User: I have an antibody Fv designed against the phosphocarrier protein HPr from an unclassified Anaerotruncus. How does it sit?

Target: MKEFHYTIRDELGLHARPASLLVKKAGELSSRIVVVKKGRKVDARRLFGVMSLGIRCGDAIKFKLEGPKEEEEAELLKRFCENTF

Starting design: VH: QVQLVQSGAEVKKPGASVKVSCRASGYTSSLYAISWVRQAPGQGLEWMGWILHVNGKTDYSQKLQGRVTMTTDTSTNTVYMELRTLQSDDTAVYYCARIEEDDDPYSYIGGLDVWGQGTTVTVSS VL: DVVMTQSPLSLPVTLGQPASISCRSSQSLVNIGGNNYLNWFQQGPGQSPRRLIYKASNRASGVPDRFSGSGSGTDFTLKISRVEAEDVGVYYCMQTLELRFTFGGGTKVEIK

Folding the sequences together gives this model.
Amino acid sequence: MKEFHYTIRDELGLHARPASLLVKKAGELSSRIVVVKKGRKVDARRLFGVMSLGIRCGDAIKFKLEGPKEEEEAELLKRFCENTF
Amino acid sequence: QVQLVQSGAEVKKPGASVKVSCRASGYTSSLYAISWVRQAPGQGLEWMGWILHVNGKTDYSQKLQGRVTMTTDTSTNTVYMELRTLQSDDTAVYYCARIEEDDDPYSYIGGLDVWGQGTTVTVSS
Amino acid sequence: DVVMTQSPLSLPVTLGQPASISCRSSQSLVNIGGNNYLNWFQQGPGQSPRRLIYKASNRASGVPDRFSGSGSGTDFTLKISRVEAEDVGVYYCMQTLELRFTFGGGTKVEIK
């Protein structure tokens, strides 16, 4: 299992558009991906779950990845976050 | 099974506001959103926006941004759509419809599977 | 926004004959899992729309098997194998790949 933290830079937080992009990206990866905020865990492939976390600009969240490609996909996902929100 | 029941027809004057309710019953534990769709007489379907039932998150169509507000009352399982500054071309049937997430692990959208009966809003001087 | 284009706009049909409606999207509706995020709706006169097809080809519950959907990517088709009188109305395609849903302009099916 690989995990990393990320702090949201998007001024509107993880609103519908960036959340949709995250969900699409998570669907492209083979790992099981979980988004964690303040102990709440949601599947990164479930848009309404992700949006239910109420993630705002400046919030720190954690990604957990499990799978055969977890290390390389964690790095890919981290780069994606840096470029998207 | 899930049913969406909307409030009754309304007649408004230009410049007024209208607030339409959509009450849901028969829900399971699935997360879902409610989409609002309107249809002017003789015209096609126009998406207005959606609201996430559990926390009131919304996204509105660009055309209606600034004039529409959607709210949720989780205690009564009801969502509301309010359209302000009404004009005659806002005359339409307003539908609520459920957006339920698909079981597909690579998808987040299942479509508009359940529709309300519609609420006719007539804007005339 | 994803633009959805339907053809024809009007489709007069003979009872018992097949009917076919086309829908094209401005971008691919396929997700990485291979599903096409296209829905078909039917709206009878004076009625609310009802879902016929989801994911391009899956019939919704209670929809007769004379309705079938096909297509992938940007080109989709709804077929009615044998039109019945209750099939009159307007048919809409709608994409759900992006949450800002967009509908096709509609196809009016009527008995000639």

Expert: Every structure and outcome here comes from a structural model, so each is a plausible but untested prediction. Numbering runs sequentially along each chain, not by an antibody scheme.

Heavy-chain Leu31, Ala33, Leu52 and Ile99 surround target Phe48, while heavy-chain Trp50, Leu52 and Lys57 meet target Met51. Heavy-chain Glu101 forms a salt bridge with target Arg46. Light-chain Ile32 and Leu99 touch target Glu28 and Leu47, respectively.

User: The first round makes heavy-chain Ala33Ser and Tyr106Glu, whose original residues touch target Phe48 and Gly27, respectively. True or false: predicted binding weakens.

Expert: True, it weakens, and the model finds no reliable pose. A hydroxyl may suit the phenyl ring of target Phe48 poorly, but either substitution could be responsible.

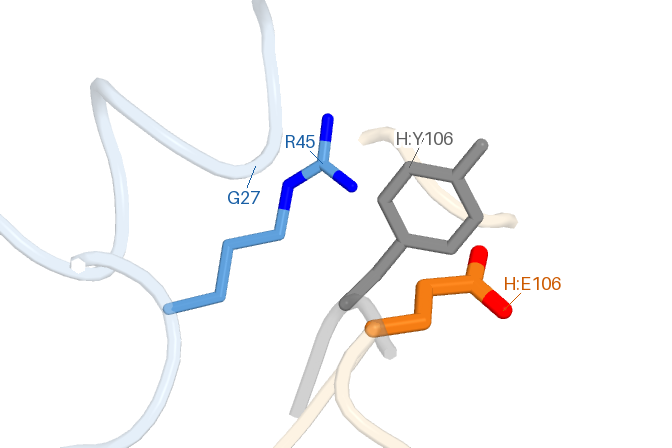
Heavy-chain Tyr106Glu overlaid on the parent's pose near target Gly27 and Arg45, with the old side chain gray, the new one orange and target residues blue. Each close-up shows one of several predicted models, with close polar atoms joined by dashes; the text goes by what most predictions agree on, which may be fewer bonds.

User: Next are heavy-chain Leu31Gly and Tyr32Asp. The leucine rests on target Phe48, which the tyrosine only grazes. Does this hurt binding?

Expert: Yes, it is predicted to hurt, leaving the placement uncertain. Removing a hydrophobic side chain and adding a charge probably makes a poorer pocket for target Phe48.

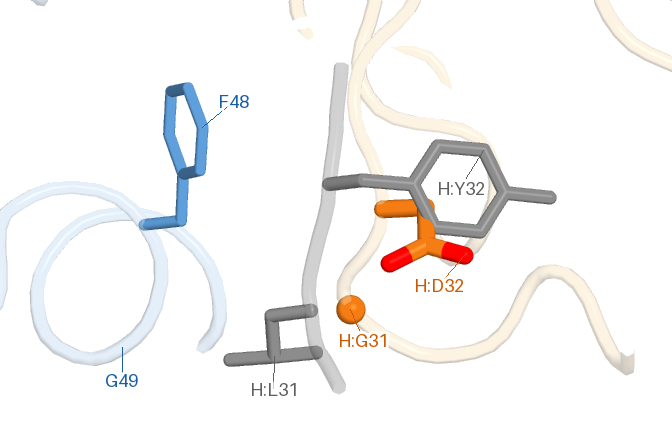
Heavy-chain Leu31Gly and Tyr32Asp overlaid on the parent's pose beside target Phe48 and Gly49.

User: Heavy-chain Asn55 hydrogen-bonds to target Met51's backbone, and heavy-chain Asp103 brushes target Arg46. Is the Asn55His, Asp103Leu variant predicted to bind better?

Expert: No, predicted worse, with no dependable pose. Histidine may miss the amide's hydrogen bond, while leucine removes a negative charge near the arginine.

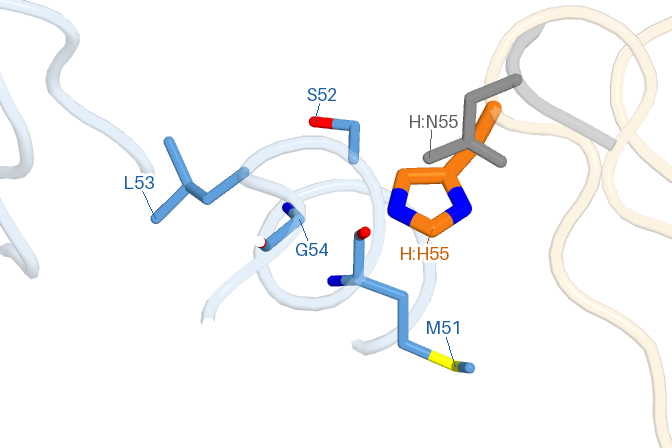
Heavy-chain Asn55His overlaid on the parent's pose near target Met51, Ser52 and Gly54.

User: Now take heavy-chain Pro105Glu and Tyr106Gly with light-chain Ile32Ser. The old residues respectively skim target Arg45, touch Gly27 and lie against Glu28. Better or worse?

Expert: Neither; predicted binding stays comparable, and the parent is kept. The serine hydrogen-bonds to target Glu28, the glycine grazes target Arg45, and the new glutamate finds no lasting partner. Heavy-chain Asp103 gains a salt bridge to target Arg46 as heavy-chain Asp102 loses its backbone hydrogen bond there. Gains and losses may cancel.

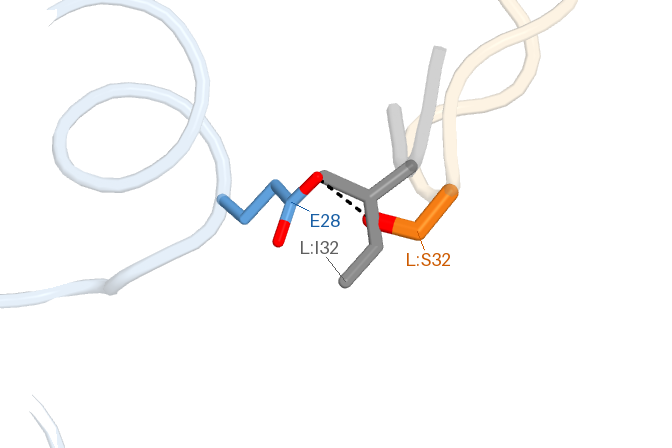
Light-chain Ile32Ser beside target Glu28, with the parent overlaid on the new pose.

User: Heavy-chain Asp103 and Pro105 lie just within reach of target Arg46 and Arg45, respectively. Is the Asp103Glu, Pro105Glu variant worse than the parent?

Expert: Yes, it is modelled as worse and has no convincing pose. Acids near arginines look favorable, so the contacts do not explain this.

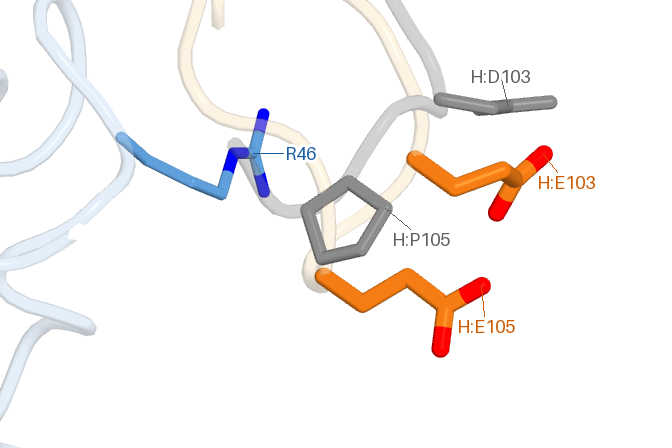
Heavy-chain Asp103Glu and Pro105Glu with target Arg46.

User: Heavy-chain Asn55Ile replaces the hydrogen bond donor to target Met51, and heavy-chain Asp59Glu lengthens a residue touching target Ala16. True or false: predicted binding weakens.

Expert: True, and the pose becomes uncertain. Isoleucine's side chain cannot hydrogen-bond, which is a likely cost, though the glutamate may contribute.

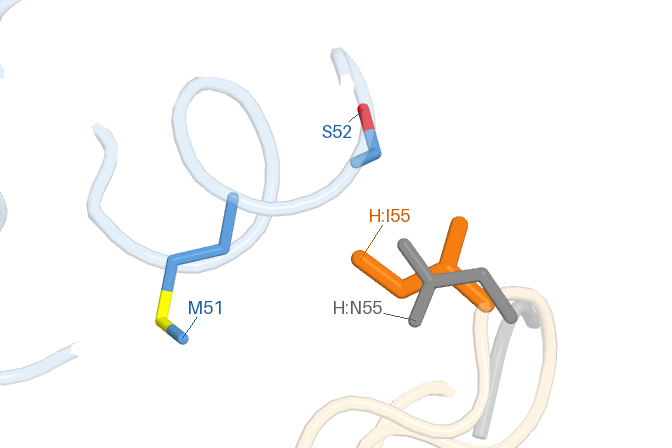
Heavy-chain Asn55Ile overlaid on the parent's pose beside target Met51 and Ser52.

User: Heavy-chain Leu52 contacts target Phe48 and Met51. Heavy-chain Glu101 pairs with target Arg46 and hydrogen-bonds to target Leu47's backbone. Do Leu52Val and Glu101Phe hurt binding?

Expert: Yes, the predicted loss is large, and no trustworthy pose emerges. Phenylalanine can make neither polar interaction, and the shorter valine may loosen the hydrophobic packing.

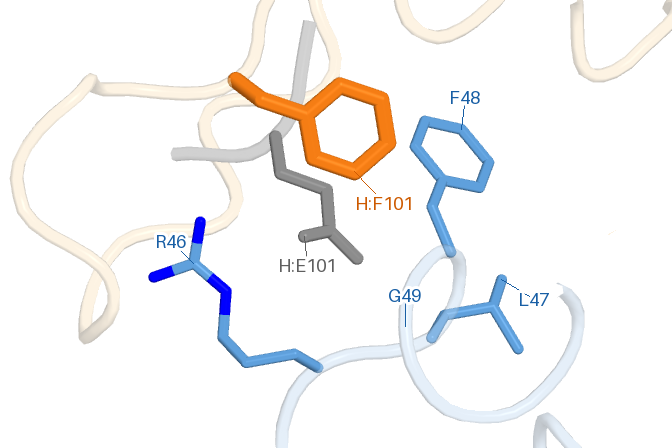
Heavy-chain Glu101Phe overlaid on the parent's pose near target Arg46, Leu47 and Phe48.

User: Heavy-chain His53 has no consistent target contact, and heavy-chain Pro105 skims target Arg45. Is the His53Phe, Pro105Glu variant predicted better?

Expert: No, predicted worse, without a settled pose. The contacts offer no explanation; altered loop shape is one possibility.

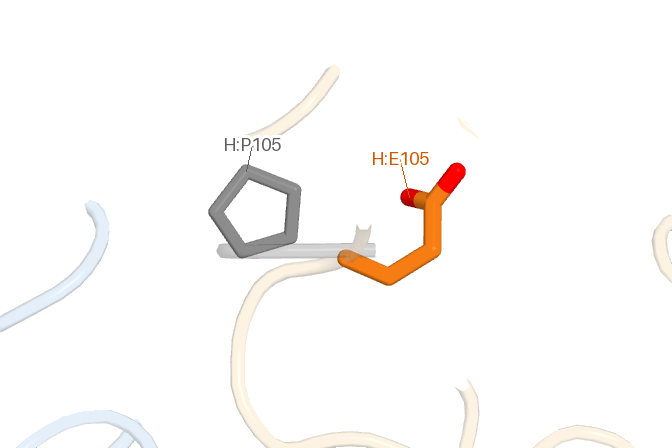
Heavy-chain Pro105Glu overlaid on the parent's pose, with no target residue close enough to draw.

User: This round combines heavy-chain Ala33Met, Ile99Val and Tyr106Gly. The first two positions touch target Phe48, and the third target Gly27. Better or worse?

Expert: A better binder in the prediction, and it becomes the parent. The methionine reaches both target Phe48 and Met51, the valine keeps Phe48, and the glycine only brushes Gly27. Heavy-chain Tyr108 gains target Ser20, although heavy-chain Asp102 loses its bond to target Arg46. Methionine plausibly fills space that alanine leaves empty, but no substitution is isolated.

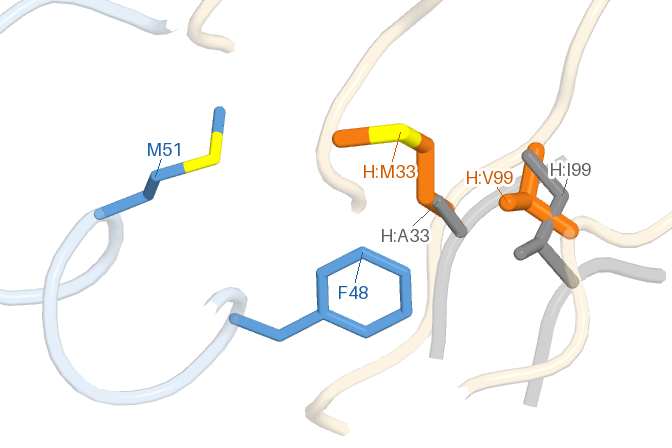
Heavy-chain Ala33Met and Ile99Val with target Phe48 and Met51.

User: Light-chain Asn31 grazes target Lys24, and light-chain Ile32 sits against target Glu28. Is the Asn31Asp, Ile32Ser variant worse than this parent?

Expert: No, it is predicted better, and both substitutions carry forward. The aspartate settles against target Lys24, and the serine hydrogen-bonds to target Glu28. Polar partners seem to suit this charged patch. Since the serine also appears in the neutral fourth round, it may depend on its companions.

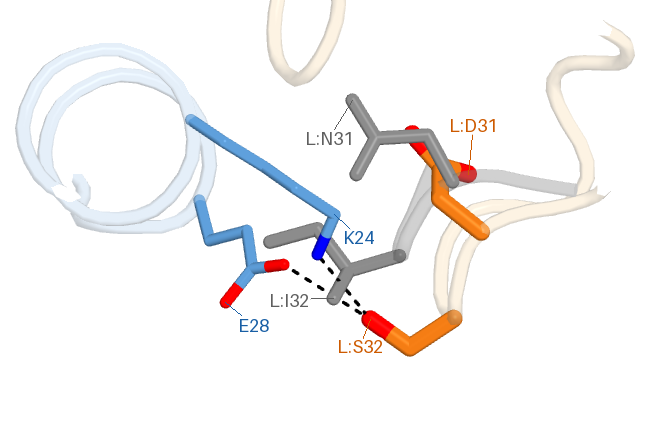
Light-chain Asn31Asp and Ile32Ser beside target Lys24 and Glu28, with the parent overlaid on the new pose.

User: Next come heavy-chain Tyr32Arg, at the edge of target Phe48, and light-chain Leu99Pro, where leucine now touches target Met51. True or false: predicted binding weakens.

Expert: True, by a wide margin, and the model cannot place it reliably. Proline may distort the loop and lose leucine's packing, while arginine brings charge near a hydrophobic site.

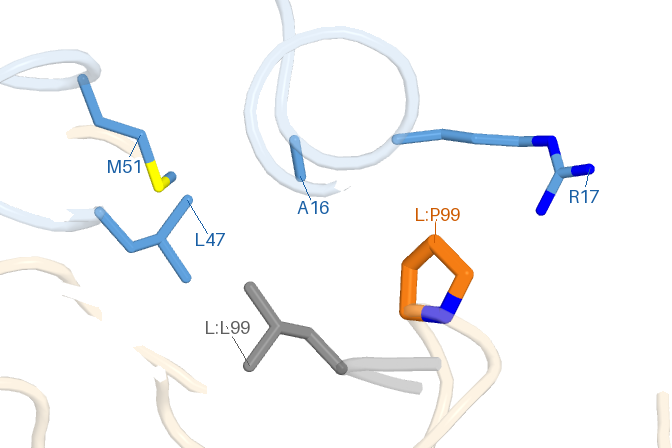
Light-chain Leu99Pro overlaid on the parent's pose near target Ala16, Arg17, Leu47 and Met51.

User: Heavy-chain Leu31 covers target Phe48 and Gly49, and light-chain Glu98 brushes target Arg17. Do Leu31Phe and Glu98Arg hurt binding?

Expert: Yes, they are predicted to hurt greatly. The phenylalanine adds target Ser52 to those contacts, but the new arginine lies against target Arg17, and heavy-chain Tyr108 loses target Val23. Repulsion between the arginines is a likely contributor.

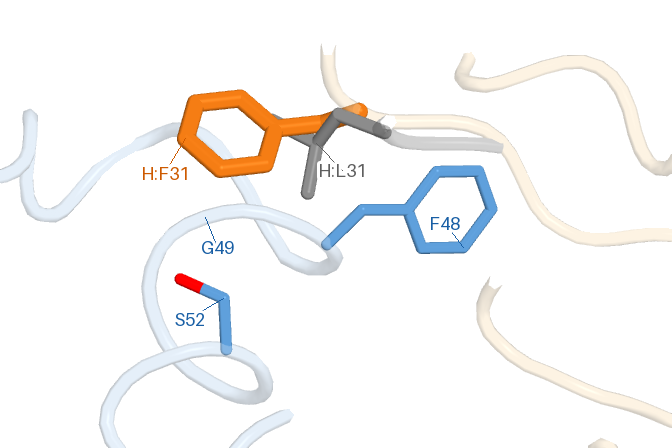
Heavy-chain Leu31Phe with target Phe48, Gly49 and Ser52.

User: In the current parent, neither heavy-chain Lys57 nor light-chain Gly33 holds a steady target contact. Is the Lys57Met, Gly33Asn variant predicted better?

Expert: Yes, predicted better, making it the new parent. The methionine lies against target Met51, while the asparagine just reaches target Glu28. Heavy-chain Trp50 and light-chain Leu99 gain target Ala16, and Leu99 leaves target Met51. An uncharged, flexible side chain probably suits Met51 better than lysine does, though the pair shares the credit.

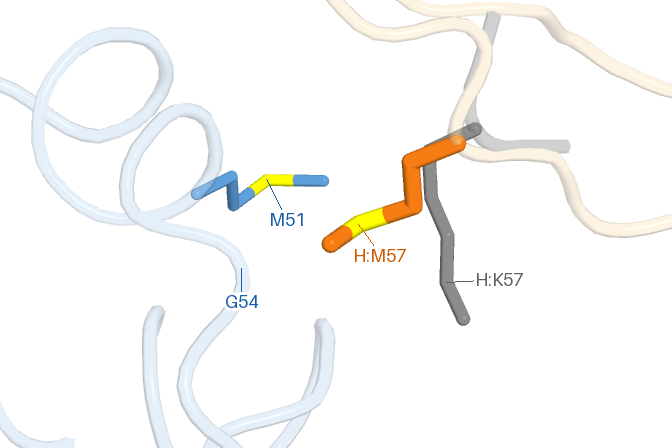
Heavy-chain Lys57Met with target Met51 and Gly54.

User: Heavy-chain Leu31 still touches target Phe48 and Gly49, while heavy-chain Tyr108 meets target Ser20, Lys24 and Leu47. Are Leu31Arg and Tyr108Trp together better or worse?

Expert: Worse, according to the model. Both keep those contacts, with arginine adding target Ser52 and tryptophan adding target Val23. The wider reach does not explain the loss; charge beside target Phe48 or crowding might.

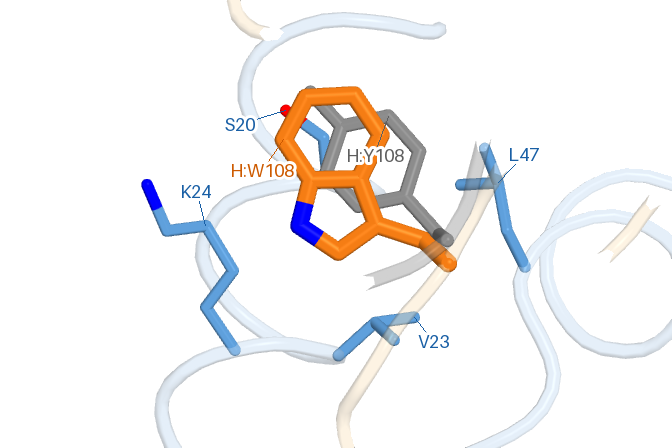
Heavy-chain Tyr108Trp with target Ser20, Val23, Lys24 and Leu47.

User: Heavy-chain Asn55 now hydrogen-bonds to the backbone of target Met51 and Ser52, and heavy-chain Met57 touches target Met51. Is the Asn55His, Met57Trp variant worse than the parent?

Expert: Yes, it is predicted far worse. The histidine rests on target Ser52 without either hydrogen bond. The tryptophan spreads over target Leu14, His15 and Met51, and heavy-chain Leu31 gains target Ser52. The extra packing apparently cannot replace the lost bonds, though tryptophan's bulk may also cost something.

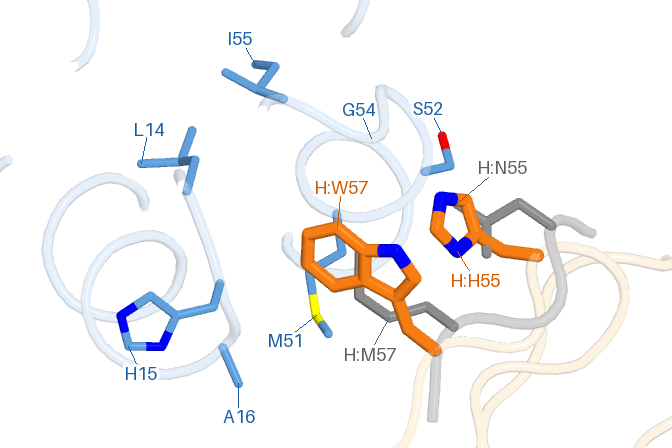
Heavy-chain Asn55His and Met57Trp near target Leu14, His15, Met51 and Ser52.

User: Which design comes out best?

Expert: The one from round thirteen, carrying heavy-chain Ala33Met, Lys57Met, Ile99Val and Tyr106Gly with light-chain Asn31Asp, Ile32Ser and Gly33Asn. It is predicted to bind far better than the start, with moderate confidence in its interface.

Final design: VH: QVQLVQSGAEVKKPGASVKVSCRASGYTSSLYMISWVRQAPGQGLEWMGWILHVNGMTDYSQKLQGRVTMTTDTSTNTVYMELRTLQSDDTAVYYCARVEEDDDPGSYIGGLDVWGQGTTVTVSS VL: DVVMTQSPLSLPVTLGQPASISCRSSQSLVDSNGNNYLNWFQQGPGQSPRRLIYKASNRASGVPDRFSGSGSGTDFTLKISRVEAEDVGVYYCMQTLELRFTFGGGTKVEIK

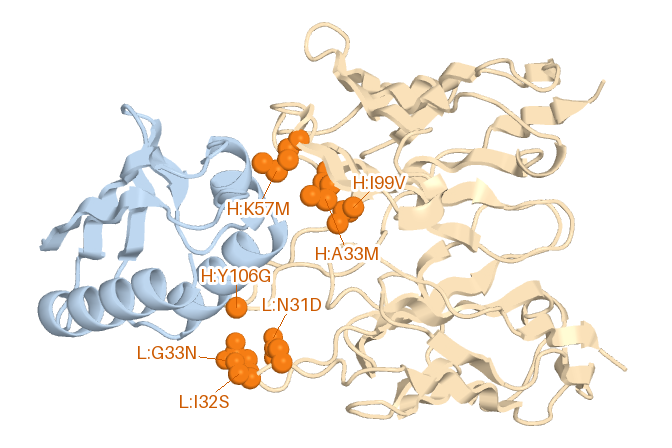
The final complex, with the target pale blue, the binder pale orange and side chains that differ from the start as orange spheres.

User: What does this target want from a binder?

Expert: The predictions favor a hydrophobic cradle for target Leu47, Phe48 and Met51, built from heavy-chain Leu31, Met33, Trp50, Leu52, Met57, Val99, Tyr108 and Ile109 and light-chain Leu99.

Around it they favor matched polar groups: an amide at heavy-chain 55 for the backbone of target Met51 and Ser52, acids at heavy-chain 101 and light-chain 98 for salt bridges to target Arg46 and Arg17, respectively, and small polar residues at light-chain 31 and 32 near target Lys24 and Glu28.

They disfavor losing those hydrogen bonds, facing target Arg17 with positive charge, putting charge beside target Phe48, and adding bulk merely to touch more residues. Because every round changes several positions, each preference remains an inference.